Engineer: The target is a type II toxin-antitoxin system RelE/ParE family toxin from Paratractidigestivibacter sp.

Target sequence: MVRLLARAYEDLLGLDAHHGRTGGAEPFPSDVVIDKLRLLEEFPLAGPLHHDRYLADRGYRKLLADKWLAIYRVEGNDVLVARVFHQRADYLKGLKGAFGE

Starting minibinder: SDKTMRKFAKSLDKIDKKSSKEEKVKVLLSVLNAVKNGEFSPKVAKQISEFVSLTVEEVKGMSSEELKEKLESYSDEELDQFNEFLKKVAKENQ

A model of the two together, with the target as the first chain:
């Protein structure tokens, strides 16, 4: 089962709010990401392990949905979506800080 | 269009869990090379590239050897899921 953790849900809300202020006719980020996340119901290993060694060692994977990157891990029969970022965001400093800095 | 995807469907069907990793990589690399060479429609190229967390632009910017190395870094289970995904895409684009 694919589950959005609280922070991932908040990430999508923030992305959608920004889109509503600046976006035109393009679909909302949450629609794009959620549609792609359905892929993980059948193919939980679709996203490769994260390129950052610290995250990869903890089982984090990345799935690209257009210009958005979902950071997730597999836990038993569940897919836990932890965060969603713009693909070009410099998120690693903040994320590693959350993990032990 | 779909003609290229149908061409690969037969090769994808020959690969199963018992196939060697080398055989799996060879077939899957041929698909990524076809993305690189512009042989798929934009929609299909995007589906394939995003499965390995690359944009189509990124795939086109990588050498065939770089793409091979990326696939070789995958486990057999990850390669099996990529193969099954590509079979689904082929079926959907008939």
């Amino acid at each position: 089962m694919v589950r959005l953790l609280a922070r991932a849900y908040e990430d999508l809300l923030g992305l959608d709010a920004h889109h509503g202020r600046t976006g035109g006719a393009e679909p909302f980020p949450s629609d794009v990401v959620i549609d792609k996340l359905r892929l993980l119901e059948e193919f939980p290993l679709a996203g490769p392990l994260h390129h950052d060694r610290y995250l990869a060692d903890r089982g984090y994977r990345k799935l690209l949905a257009d210009k958005w990157l979902a950071i997730y891990r597999v836990e038993g029969n569940d897919v836990l979506v932890a965060r969603v970022f713009h693909q070009r965001a410099d998120y690693l400093k903040g994320l590693k800080g959350a993990f032990g800095e | 269009s779909d003609k290229t995807m149908r061409k690969f469907a037969k090769s994808l069907d020959k690969i199963d869990k018992k196939s060697s990793k080398e055989e799996k990589v060879k077939v899957l690399l041929s698909v990524l090379n076809a993305v690189k060479n512009g042989e798929f429609s934009p929609k299909v190229a995007k589906q394939i590239s995003e499965f390995v967390s690359l944009t189509v632009e990124e795939v086109k910017g990588m050498s065939s050897e770089e793409l091979k190395e990326k696939l070789e870094s995958y486990s057999d289970e990850e390669l099996d899921q990529f193969n099954e995904f590509l079979k689904k895409v082929a079926k959907e684009n008939q």

Analyst: Every structure and binding effect here is computed, not measured.

Engineer: The first step is Y74->F + F85->H. Binder Y74 rests on target P48, and binder F85 on target L39 and F43. Do the changes help, hurt or neither?

Analyst: They hurt badly in the prediction, leaving no reliable bound structure. Polar histidine may suit that greasy patch poorly, but losing the tyrosine hydroxyl could also matter.

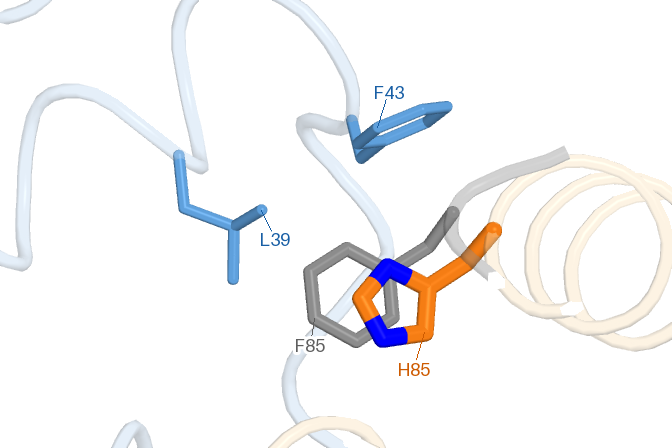
F85->H beside target L39 and F43, with the old side chain gray, the new one orange and target residues blue. Only one of the repeated predictions is pictured each time, with dashes for its possible hydrogen bonds; the text goes by what most predictions agree on, which may be fewer bonds.

Engineer: Binder Q81 lies against target F43 and L45 and hydrogen-bonds to the L45 backbone. Is Q81->H expected to hold the target more firmly than the parent does?

Analyst: No, far less firmly, as modelled. Histidine touches target F43, P44 and L45 but loses the hydrogen bond, which the extra contact apparently cannot replace.

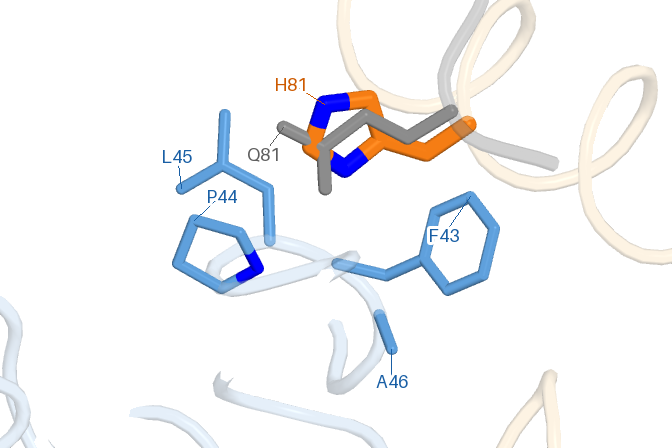
Q81->H with target F43, P44, L45 and A46.

Engineer: Summarise T55->D + K88->S. Binder T55 grazes target L64 and Q87, while binder K88 contacts target F43 and forms a salt bridge with E42.

Analyst: Reduced predicted binding. D55 skims the same residues plus target R88, and S88 only brushes F43. The lost salt bridge is a plausible cause, though neither change is isolated.

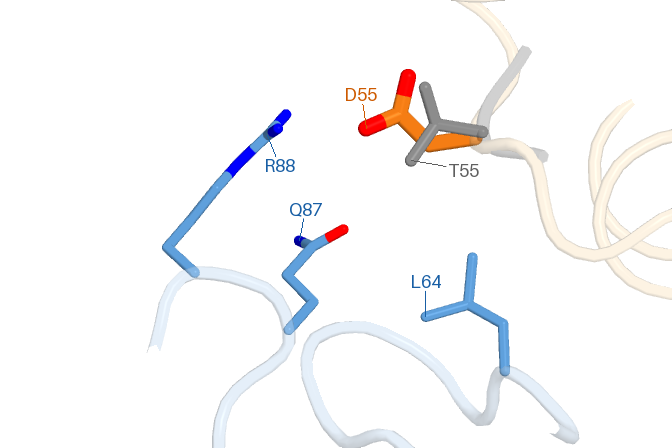
T55->D with target L64, Q87 and R88.

Engineer: Binder F51 sits against target L39, F43 and A46, and binder F85 against L39 and F43. Should I worry about F51->Y + F85->W?

Analyst: No, the pair should enhance predicted binding, and it becomes the parent. Y51 keeps L39 and A46, W85 keeps L39 and F43, and both Y51 and binder E84 ease off F43. Larger aromatics may fill this hydrophobic patch better, but neither earns the credit alone.

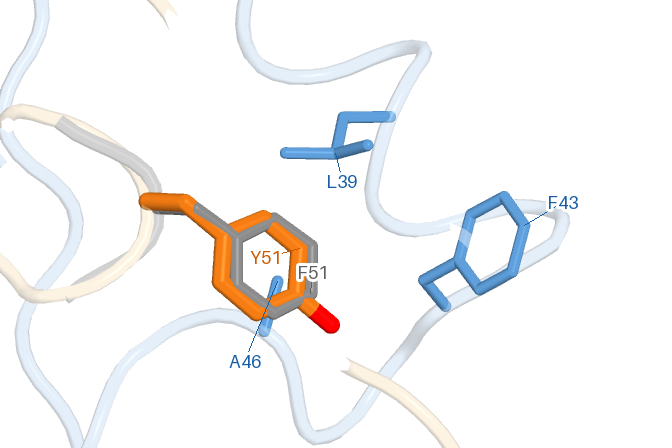
F51->Y with target L39, F43 and A46.

Engineer: Binder Y51 covers target L39 and A46. Binder S53 meets target P48 and K62, hydrogen-bonding to the K62 backbone. Is the effect of Y51->M + S53->W positive, negative or null?

Analyst: Strongly negative for predicted affinity, with no dependable complex. Tryptophan probably crowds the serine's site, and losing the ring at 51 may add to the damage.

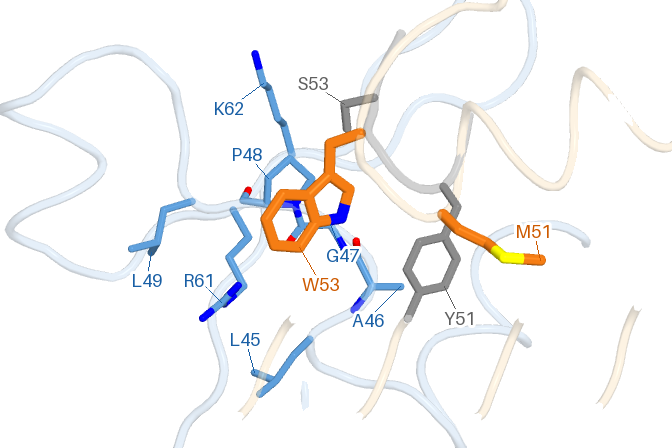
Y51->M + S53->W laid onto the parent's pose, with target L45 through L49, R61 and K62.

Engineer: Binder V52 only just reaches target P48. Does V52->F favour predicted binding or disfavour it?

Analyst: The model disfavours it. The ring gets no better hold on P48. Binder S53 gains a hydrogen bond to the target L64 backbone, but binder Y51 loses target L39, suggesting that the bulk shifts its neighbours.

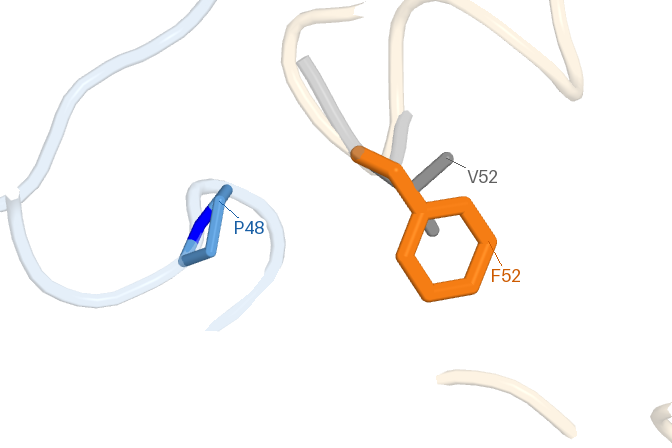
V52->F with target P48.

Engineer: Rate E84->D, where the binder's glutamate now just brushes target F43.

Analyst: Neutral in the prediction, so the parent stays. Aspartate keeps the charge and the faint contact, which probably contributes little.

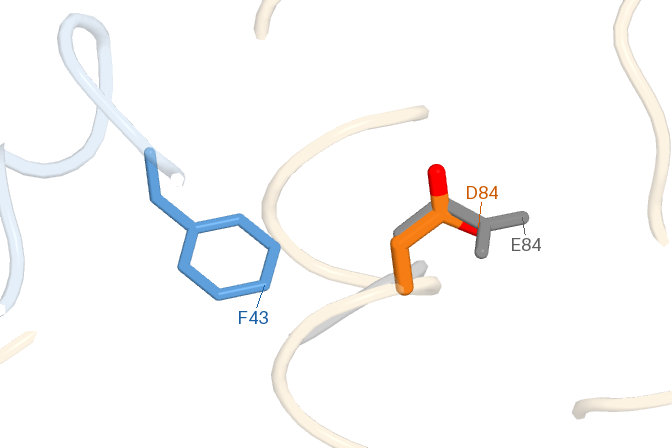
E84->D with target F43.

Engineer: I'm curious whether S53->N gives a firmer modelled grip. The binder's serine touches target P48 and K62 and bonds to the K62 backbone.

Analyst: No, the predicted grip is weaker. Asparagine retains both neighbours but hydrogen-bonds to the target L64 backbone instead. Its longer side chain may fit this stretch less well than a compact hydroxyl.

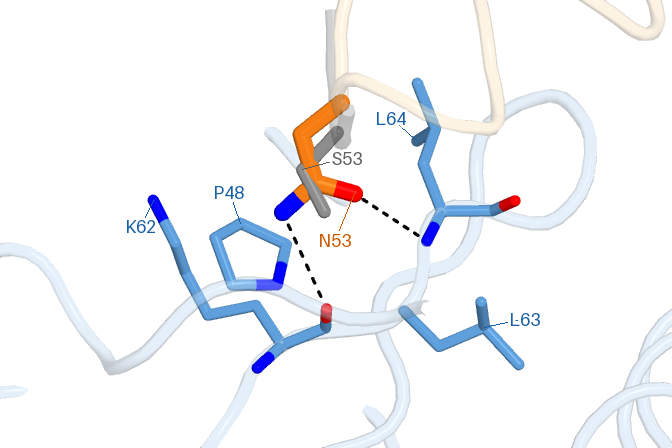
S53->N with target P48, K62, L63 and L64.

Engineer: What is the consequence of K70->F? Binder K70 has no lasting contact with the target.

Analyst: Enhanced binding, as computed, making this the new parent. F70 has no lasting contact either, but binder E50 settles against target K36, and binder S53 adds a hydrogen bond to the target L64 backbone. The effect seems indirect, and the contacts don't reveal how it arises.

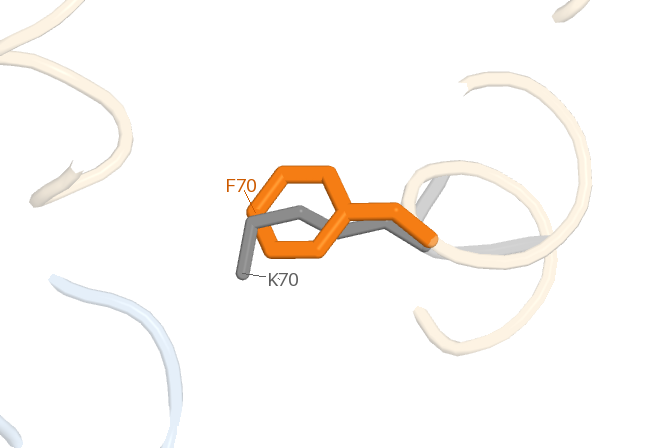
K70->F, with no target residue near enough to draw.

Engineer: Binder E78 leans on target L45 and forms a salt bridge with R61. Might E78->A wreck predicted binding?

Analyst: No, predicted binding improves, and the change is carried forward. Alanine keeps L45 without the bridge. Binder Y51, S53 and F70 gain target F43, L63 and P48 respectively, while binder E50 loses some contact with target K36. A small, uncharged residue may let the surfaces sit closer.

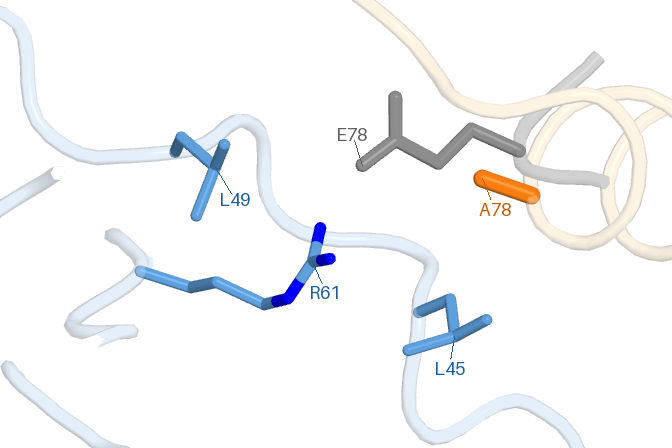
E78->A with target L45, L49 and R61.

Engineer: Binder A78 now rests on target L45. Is A78->I positive, negative or null?

Analyst: Strongly negative in the model, which finds no convincing bound arrangement. Isoleucine branches near the backbone, so it probably needs room that neither alanine nor flexible glutamate requires.

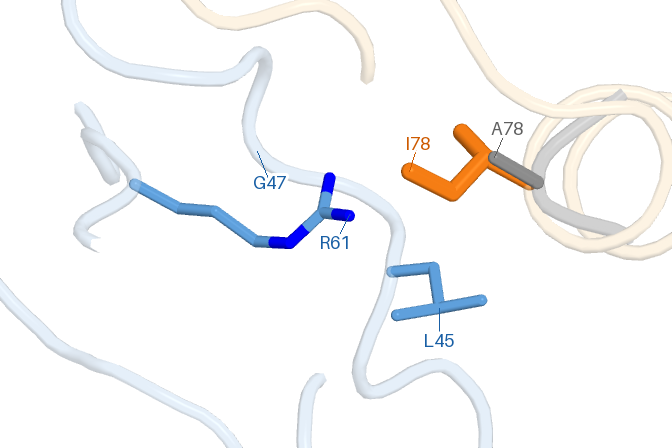
A78->I laid onto the parent's pose, with target L45, G47 and R61.

Engineer: Binder T55 skims target L64 and Q87. Does T55->S favour computed binding or disfavour it?

Analyst: Neither, the prediction suggests, and threonine stays. Serine grazes only L64, so the missing methyl seems to matter little.

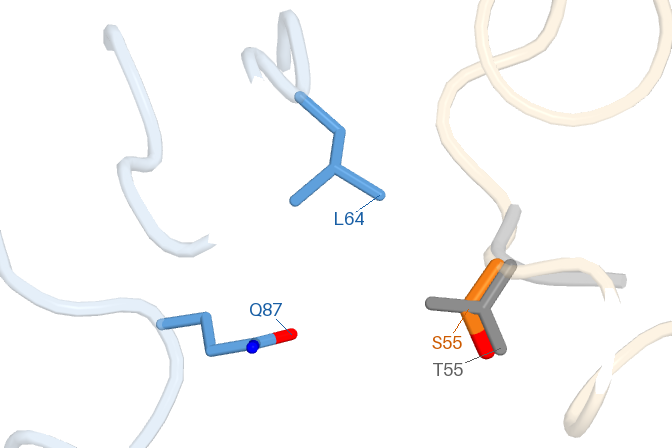
T55->S with target L64 and Q87.

Engineer: Rate S53->A + Q81->V. Binder S53 contacts target P48, L63 and L64 and bonds to the K62 and L64 backbones. Binder Q81 contacts target F43, P44 and L45 and bonds to the L45 backbone.

Analyst: They hurt predicted binding severely, and no trustworthy complex emerges. Neither new side chain can hydrogen-bond, a likely cause, though the blame can't be divided.

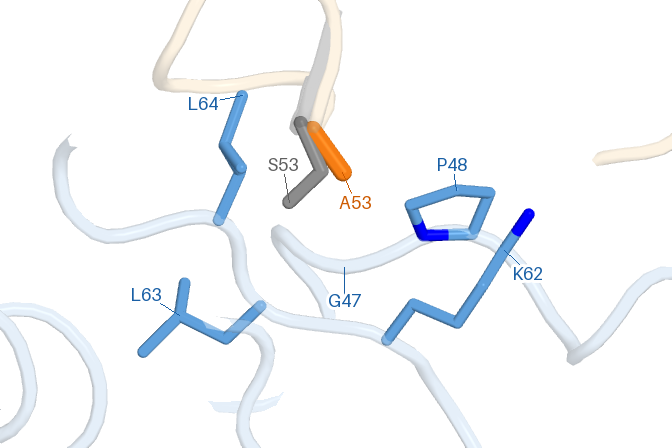
S53->A laid onto the parent's pose, with target G47, P48, K62, L63 and L64.

Engineer: Is E50->D + S53->L predicted to bind more firmly than the parent? Binder E50 has a salt bridge and a backbone hydrogen bond with target K36, and binder S53 holds the target's K62 to L64 strand.

Analyst: No, far less firmly by prediction, with the placement left uncertain. Aspartate may fall short of K36, and leucine swaps a hydroxyl for bulk. Either could be responsible.

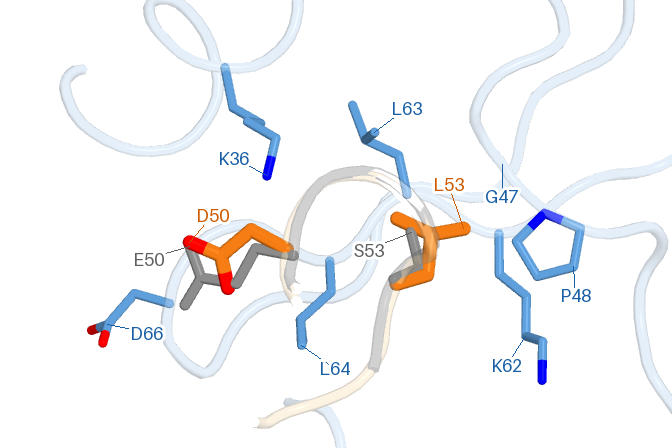
E50->D + S53->L laid onto the parent's pose, with target K36, G47, P48, K62, L63, L64 and D66.

Engineer: Summarise E77->Q. Binder E77 lies against target L45.

Analyst: Essentially unaltered predicted binding, so the parent stands. Glutamine keeps that contact, suggesting that shape matters more than charge here.

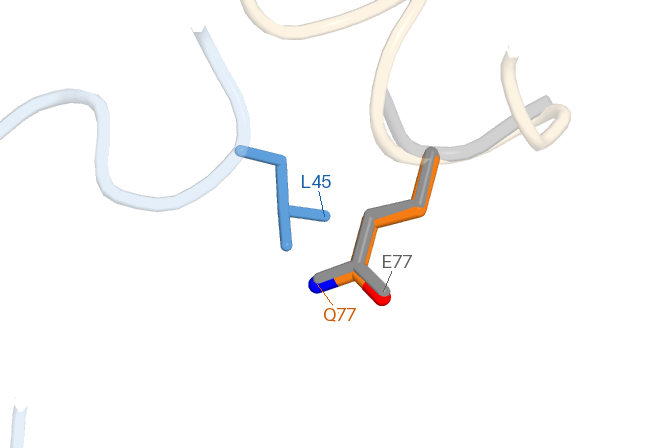
E77->Q with target L45.

Engineer: Should E84->D worry me on this parent? Binder E84 still only grazes target F43.

Analyst: No, it again seems to leave modelled binding alone and is not kept. Aspartate makes the same marginal contact.

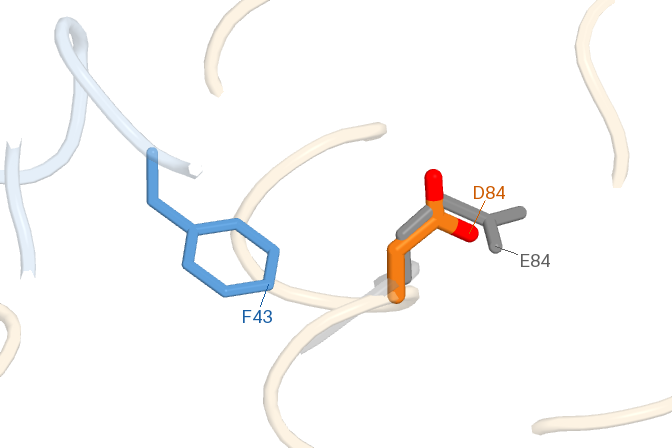
E84->D with target F43.

Engineer: Which design is best overall?

Analyst: The one carrying F51->Y + K70->F + E78->A + F85->W. It has a confidently modelled interface and is predicted to bind far better than the start.

Its sequence: SDKTMRKFAKSLDKIDKKSSKEEKVKVLLSVLNAVKNGEFSPKVAKQISEYVSLTVEEVKGMSSEELKEFLESYSDEALDQFNEWLKKVAKENQ

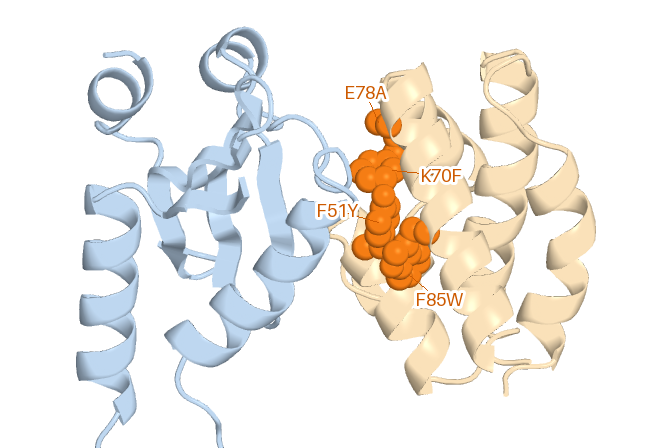
The whole final complex, with the target pale blue, the binder pale orange and the changed side chains as orange spheres.

Engineer: What does this target want from a binder?

Analyst: The predictions favour aromatic cover for its hydrophobic surface: binder Y51 on target L39, F43 and A46, W85 on F43, and F70 and Y74 on P48. They also favour hydrogen bonds to the target's backbone, from a small serine at binder 53 to K62 and L64, glutamine at 81 to L45, and tyrosine at 74 to A46.

Binder E50 and K88 pair with target K36 and E42 and look worth keeping, though each is changed only alongside another residue. Beside target L45, binder 78 does best as alanine, despite the lost salt bridge. Binder 55, 77 and 84 tolerate the conservative swaps tried. The predictions argue against extra bulk at 52 and 53, isoleucine at 78, and giving up the backbone hydrogen bond at 81.